# Nanobody variants against a Paenibacillaceae phage portal protein

A tyrosine on one of the target's helices stood out in the starting model, where five nanobody residues packed against it or formed hydrogen bonds with it. The target was a phage portal protein from Paenibacillaceae, possibly a single domain of it.

Target sequence: MSMKMFFADNAVQAEPQDVVVSDRFLDASGRPAAWKLRAISEELNEEIRGASTKRTKGKGSSGVPELDYNAYLGRMVAACVVYPDLNDAELQQSYGVRGASAVVRKMLLAGEFANLAAKVQEINGFDRDVSEISDEVKN

Starting nanobody (VHH): QLQLVESGGGLVQAGGSLRLSCTASGSVLNMGWFRQGPGKEREFVALILFIGGMTYYVDSVKGRFTISRDNAKNTLYLQMNSLKSEDTAVYYCAATDSFRISALGYWGKGTRVTVSS

Predicted starting complex, target first:
């Protein structure tokens, strides 16, 4: 059985999705500008988790890895934003911060950031299994 | 290893309230509550997802139970109001260390809730 369908050149790539994240960034027509969001690979997810994990050395600590939840969330959300370019230096400077995670948190109201994070969860399919786990447990 | 420790169970009269807690000893992503009543299979109660904080409930507890999470304390809560005798069960905390919900590989030992009529 050929497995050429699994080769990189034959894998269908997901297109970025247009999403209105905020009403406060208007395009030339005066309408809310759409953001472009994408799903990320598991490789990138693992890199982001690793960058957001540290080992605590406090008294009584065994050196257990500790995930910085806020850093992980911010980096995950920022990695999924294709447009606007959160890595743009002029954009970051206009908000007085450095880093894609920092700038997106400065740009958005708290509710807007929460909605963006929820859309990131949906686009990556992280909530796909909810109905399945409920049905499996009930059965 | 990662441990989940539940607390807050007890005896309560029907119509009463209890708040369950679950503290994780290490990093977890999705967290939820399951329960097993006398002579019954374990069933899903509530889930809170790491990204976005989306919450899900089994229909029988909607409007009565509230799941929440305090990441600073690494603690999951279940506020149970308007308790009924059919809510009597051992309540288990469960968690994943990944985004996949079906990978609930970490479980607490449970805390008993008894609702007297």
């Amino acid at each position: 059985m050929s497995m050429k369908m699994f080769f990189a050149d034959n894998a269908v790539q997901a297109e970025p999705q247009d999403v209105v994240v905020s009403d406060r960034f208007l395009d030339a027509s005066g309408r809310p500008a759409a953001w472009k969001l994408r799903a990320i690979s598991e490789e990138l997810n693992e890199e982001i988790r690793g960058a957001s994990t540290k080992r605590t050395k406090g008294k009584g600590s065994s050196g257990v890895p500790e995930l910085d939840y806020n850093a992980y969330l911010g980096r995950m959300v920022a990695a999924c934003v294709v447009y606007p370019d959160l890595n743009d230096a002029e954009l970051q400077q206009s908000y007085g911060v450095r880093g894609a995670s920092a700038v997106v948190r400065k740009m958005l109201l708290a509710g807007e950031f929460a909605n963006l994070a929820a859309k990131v969860q949906e686009i990556n399919g992280f909530d796909r299994d909810v109905s399945e786990i409920s049905d499996e447990v009930k059965n | 290893q990662l441990q989940l420790v539940e607390s807050g169970g007890g005896l309560v009269q029907a119509g009463g309230s209890l708040r369950l807690s679950c503290t994780a000893s290490g990093s977890v992503l999705n967290m939820g509550w399951f329960r097993q009543g006398p002579g019954k299979e374990r069933e899903f109660v509530a889930l809170i997802l790491f990204i976005g904080g989306m919450t899900y409930y089994v229909d029988s507890v909607k409007g009565r139970f509230t799941i929440s999470r305090d990441n600073a304390k690494n603690t999951l809560y279940l506020q149970m109001n308007s308790l009924k005798s059919e809510d009597t069960a051992v309540y288990y905390c469960a968690a994943t260390d990944s985004f996949r919900i079906s990978a609930l590989g970490y479980w607490g030992k449970g805390t008993r809730v008894t609702v007297s009529s």

All structures and effects on binding described here were computed, and none was measured in a laboratory. Residues are numbered sequentially along each chain, without an antibody numbering scheme, and CDR1 to CDR3 are the nanobody's binding loops. Each mutant was built on the running best, initially the starting design.

## 1. F99L

Phe99, in the binder's CDR3, lay against the target's Asn45, Tyr72, Met76 and Phe126. Modelled against the target, F99L showed a large gain in predicted affinity and became the running best.

Leu99 kept only the aromatic partners, Tyr72 and Phe126. Elsewhere, binder Leu47 reached target Ile133 and binder Ile51 reached target Val120, while binder Arg69 lost its hydrogen bond to target Tyr69. A smaller hydrophobic side chain may have let the surfaces settle together better.

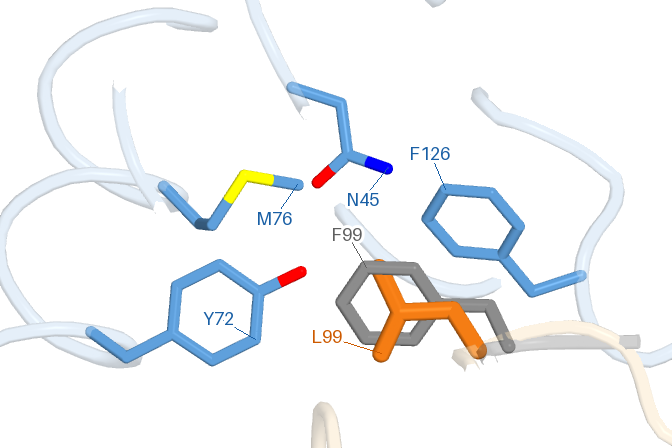
F99L, with the old side chain in gray, the new one in orange, and target Asn45, Tyr72, Met76 and Phe126 in blue. Here and below, any dashes link polar atoms that lie close in one sampled model; the description keeps to bonds found in a majority of the models.

## 2. I51L

Ile51 in CDR2 touched the target's Met76, Val120 and Gln121, with a backbone hydrogen bond to the last. I51L seemed to leave predicted affinity higher, and it was carried forward.

Leu51 packed against target Gln121 and Phe126 without that hydrogen bond. Binder Phe50 gained target Leu73 and binder Met54 gained target Ala118, although binder Ile101 left target Asp129. Moving the side chain's branch away from the backbone perhaps helped seat the loop.

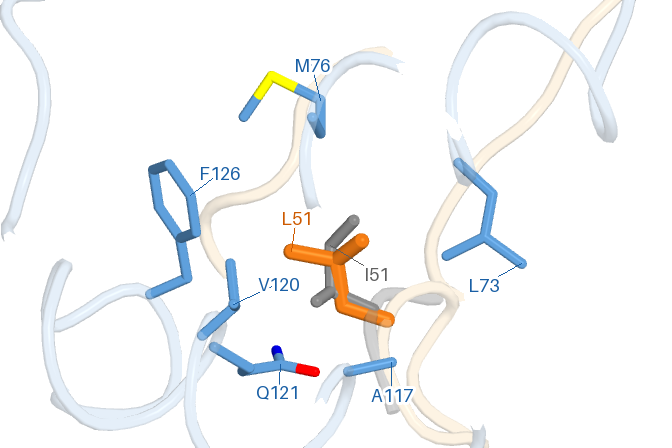
I51L among target Leu73, Met76, Ala117, Val120, Gln121 and Phe126.

## 3. S27D, F50M, M54W

Ser27 in CDR1 rested on target Leu67 and hydrogen-bonded to its backbone. In CDR2, Phe50 covered target Tyr69, Tyr72 and Leu73, and Met54 met target Ala118. This mutant's affinity was estimated to be far below that of the running best, and it was set aside.

No reliable binding arrangement emerged. The added charge, the lost ring or the bulky tryptophan could each have contributed.

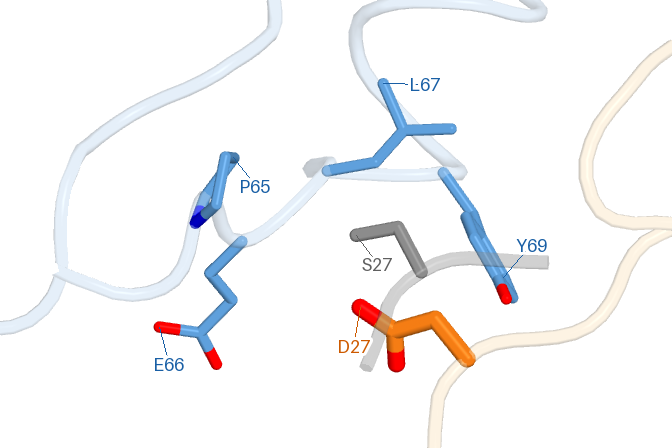
S27D beside target Pro65, Glu66, Leu67 and Tyr69.

## 4. S102G

Ser102 in CDR3 only grazed target Asp129. Against the running best, S102G likely tied on predicted binding, so serine stayed.

Gly102 made similarly faint contact with target Glu136, suggesting that the serine side chain had contributed little.

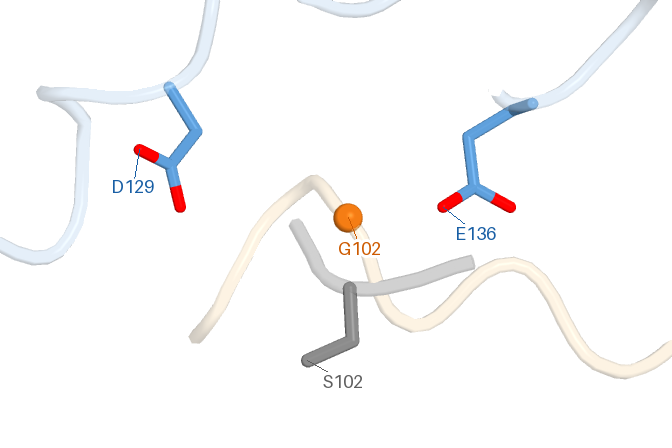
S102G with target Asp129 and Glu136.

## 5. S27N, L29D, L51F

In CDR1, Ser27 held the backbone of target Leu67 and Leu29 leaned on target Tyr72. In CDR2, Leu51 met target Gln121 and Phe126. The combined mutant showed a large loss in computed affinity and was dropped.

The model could not place it with confidence. Putting a carboxylate against an aromatic ring was plausibly costly, but that effect could not be separated from the other two mutations.

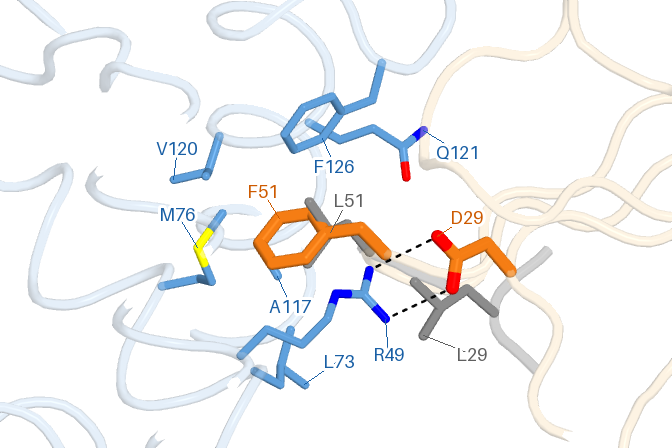
L51F and L29D with target residues including Arg49, Met76, Gln121 and Phe126.

## 6. G26M

Gly26, at the start of CDR1, brushed target Tyr69. G26M appeared to leave predicted affinity lower, and glycine was retained.

Met26 found no consistent partner on the target. It may have restricted the loop while leaving a hydrophobic side chain exposed.

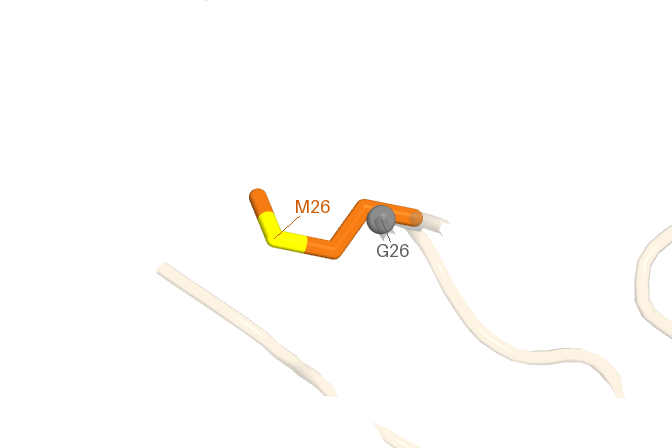
G26M, with no target residue near enough to be drawn.

## 7. G26I, L29G, L49I

Binder Gly26 skimmed target Tyr69, binder Leu29 lay on target Tyr72, and Leu49 in CDR2 pressed against target Gln121. The mutant's affinity was estimated to be much lower than that of the running best, which stayed unchanged.

Its position on the target was too uncertain for contacts to be read. Removing the Leu29 side chain was one possible cause, though either new isoleucine might also have strained its loop.

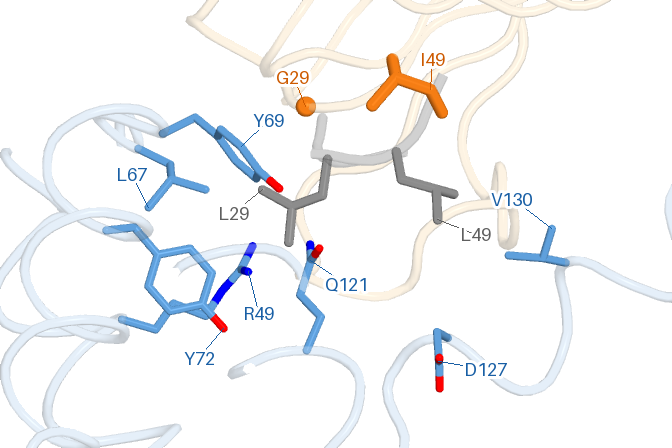
L29G and L49I with target residues including Leu67, Tyr69, Tyr72 and Gln121.

## 8. M54F

Met54 in CDR2 rested on Ala118, in a target helix. Against the running best, M54F likely lost on predicted binding and was not kept.

Phe54 still touched Ala118, so the contacts did not explain the loss. A rigid ring may have fitted this surface less well than an aliphatic chain.

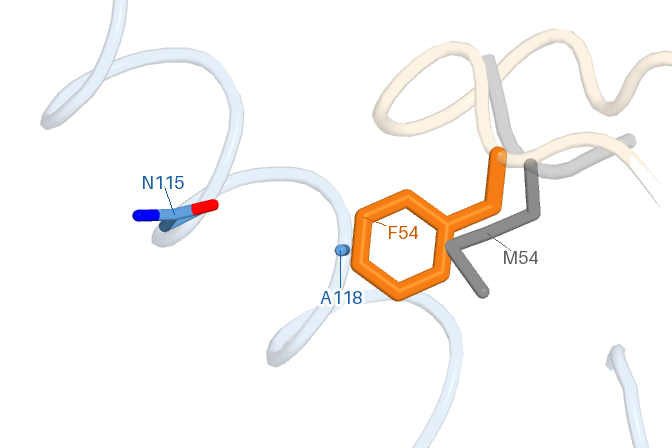
M54F near target Asn115 and Ala118.

## 9. L49A, M54I, A103K

In CDR2, Leu49 packed against target Gln121 and Met54 against target Ala118, while Ala103 in CDR3 had no stable partner. Together, the mutations gave a gain in predicted affinity, and all three entered the running best.

Ile54 kept the Ala118 contact, Ala49 scarcely reached Gln121, and Lys103 just grazed target Glu136. New hydrogen bonds joined binder Tyr56 to target Gln121, the backbones of binder Ile101 and target Phe126, and the backbone of binder Leu104 to target Glu136. Alanine may have made room around Gln121, and lysine may have suited the acidic stretch nearby, but no single mutation could be credited.

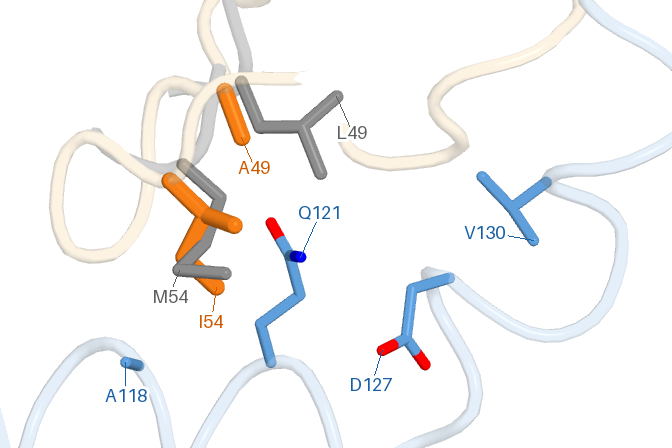
M54I and L49A with target Ala118, Gln121, Asp127 and Val130.

## 10. A49Q

The binder's Ala49 made only marginal contact with target Gln121. A49Q seemed to lower modelled affinity, so alanine remained.

Gln49 packed against Gln121, the backbone of binder Leu99 hydrogen-bonded to that same residue, and binder Phe34 met target Ile133. However, the bond from binder Tyr56 to Gln121 disappeared. The longer side chain possibly displaced an interaction worth more than those it added.

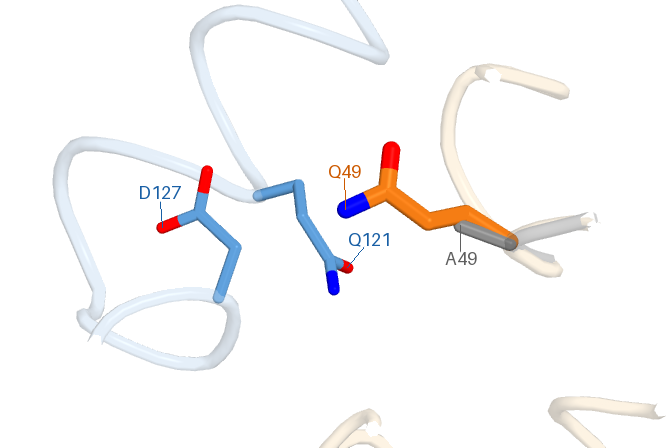
A49Q beside target Gln121 and Asp127.

## 11. V28I, L99F, S102R

Val28 in CDR1 made a backbone hydrogen bond to target Tyr69. In CDR3, Leu99 touched target Tyr72 and Phe126, and Ser102 by now hydrogen-bonded to target Asp129. Estimated affinity fell far below that of the running best, and the mutant was discarded.

Ile28 preserved the backbone bond, Phe99 added target Met76, and Arg102 formed a salt bridge with target Glu132. Binder Asn74 stopped packing against Tyr69, and binder Ile101 lost its backbone bond to Phe126. Given the first mutant, the restored phenylalanine was the likeliest cause, although it was not isolated here.

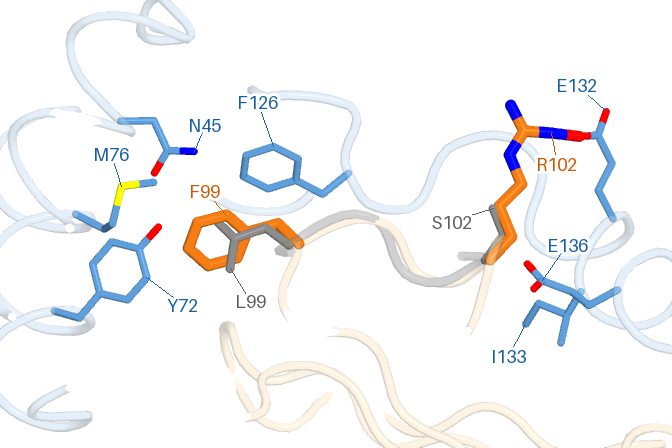
L99F and S102R with target residues including Tyr72, Met76, Phe126 and Glu132.

## 12. S102V

Binder Ser102 formed a hydrogen bond with target Asp129. S102V was predicted to roughly tie with the running best on binding and was not adopted.

Val102 lay against target Ile133 instead. Binder Trp107 gained target Val137, while binder Asn74 lost its packing with target Tyr69. Hydrophobic contact may have offset the missing bond, or, as glycine had suggested, this side chain mattered little.

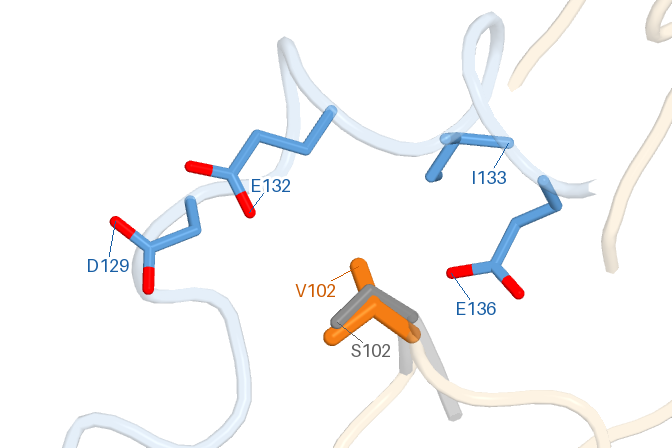
S102V among target Asp129, Glu132, Ile133 and Glu136.

## 13. F50Q

Phe50 in CDR2 spanned the target's helical residues Tyr69, Tyr72 and Leu73. Modelled against the target, F50Q showed a large loss in affinity, and phenylalanine stayed.

Gln50 kept Tyr69 and Leu73 but lost Tyr72, and binder Asn74 no longer packed against Tyr69. New contacts from binder Ser27, Phe34 and Leu51 to target Tyr69, Ile133 and Leu73, respectively, did not compensate. A polar amide was probably a poor substitute for a ring on this largely hydrophobic patch.

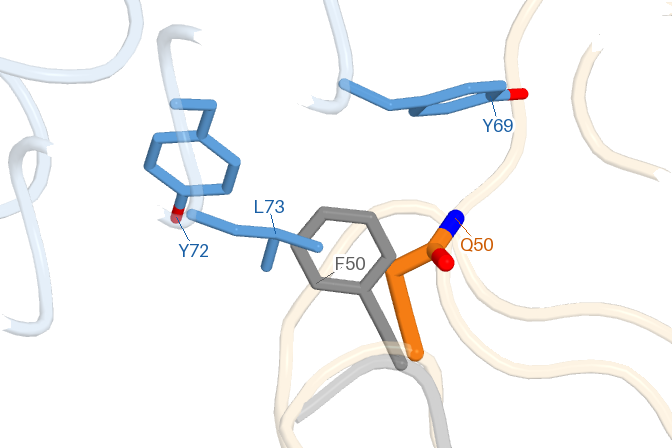
F50Q with target Tyr69, Tyr72 and Leu73.

## 14. G26D

Gly26 in CDR1 lay just within reach of target Tyr69. G26D appeared to leave predicted affinity about where it was, and the running best stood.

Asp26 hydrogen-bonded to the backbone of target Glu66. Unlike methionine, it found a partner, which perhaps balanced the cost of replacing a flexible glycine.

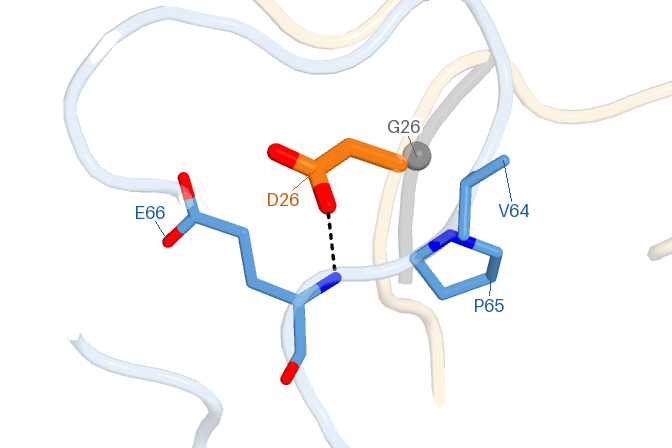
G26D near target Val64, Pro65 and Glu66.

## 15. F50M

The ring of binder Phe50 sat against target Tyr69, Tyr72 and Leu73. The F50M mutant's affinity was estimated to be far lower than that of the running best, and it was rejected.

Met50 touched all three and added a backbone hydrogen bond to Tyr69, while binder Leu29 gained target Leu67. Yet binder Val28 and Asn74 lost their hydrogen bonds to Tyr69, and Asn74 also lost its packing there. Taken with F50Q, this suggested that the site favored a flat aromatic ring and that hydrophobicity alone was insufficient.

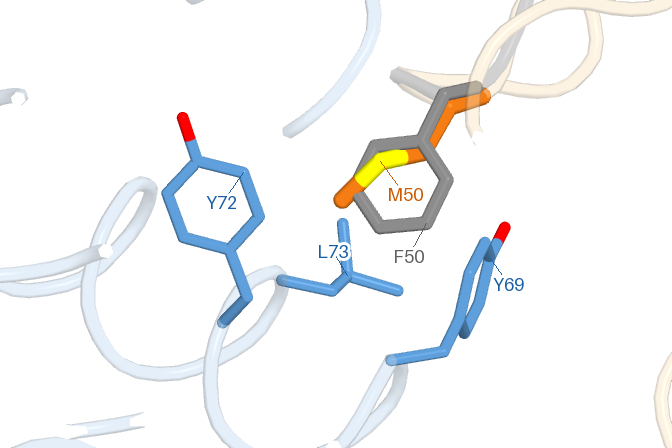
F50M with target Tyr69, Tyr72 and Leu73.

## The final design and the target's preferences

The best design overall was mutant 9, which carried L49A, I51L, M54I, F99L and A103K. Its predicted binding was far better than that of the start, and its interface was modelled with confidence.

Final sequence: QLQLVESGGGLVQAGGSLRLSCTASGSVLNMGWFRQGPGKEREFVALIAFLGGITYYVDSVKGRFTISRDNAKNTLYLQMNSLKSEDTAVYYCAATDSLRISKLGYWGKGTRVTVSS

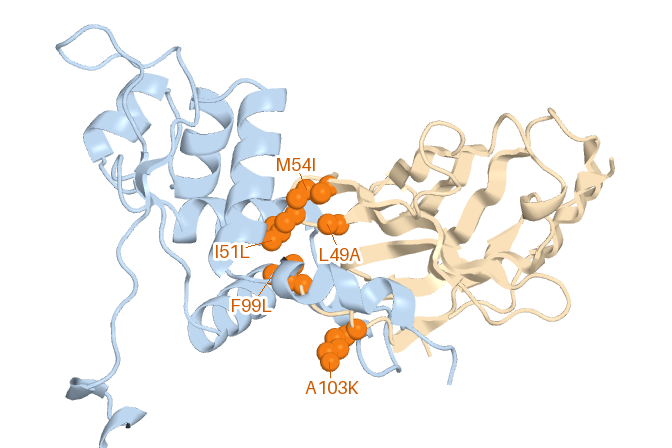
The final complex, with the target in pale blue, the binder in pale orange and the side chains that differ from the start as orange spheres.

The predictions favored a binder that covered the target's Tyr69, Tyr72, Leu73 and Phe126 with well-fitted hydrophobic side chains: phenylalanine at binder position 50 and leucines at 51 and 99. Beside them, binder Leu29 lay on Tyr72, Ser27 bonded to the backbone of target Leu67, and binder Val28 and Asn74 bonded to Tyr69, though none of these four was mutated alone.

Near target Ala118 and Gln121, the favored combination was a small residue at binder position 49 and an aliphatic one at 54, with binder Tyr56 bonding to Gln121. In CDR3, Ile101 lay against target Asp127, Val130 and Ile133, and binder Arg100 formed a salt bridge with target Asp129. Binder position 102 accepted serine, glycine or valine, and position 26 accepted glycine or aspartate.

The predictions argued against removing the ring at binder position 50, and against phenylalanine at 54 or 99, glutamine at 49 or methionine at 26. Added contacts alone were a poor guide, since several mutants gained them and were still predicted to bind more weakly.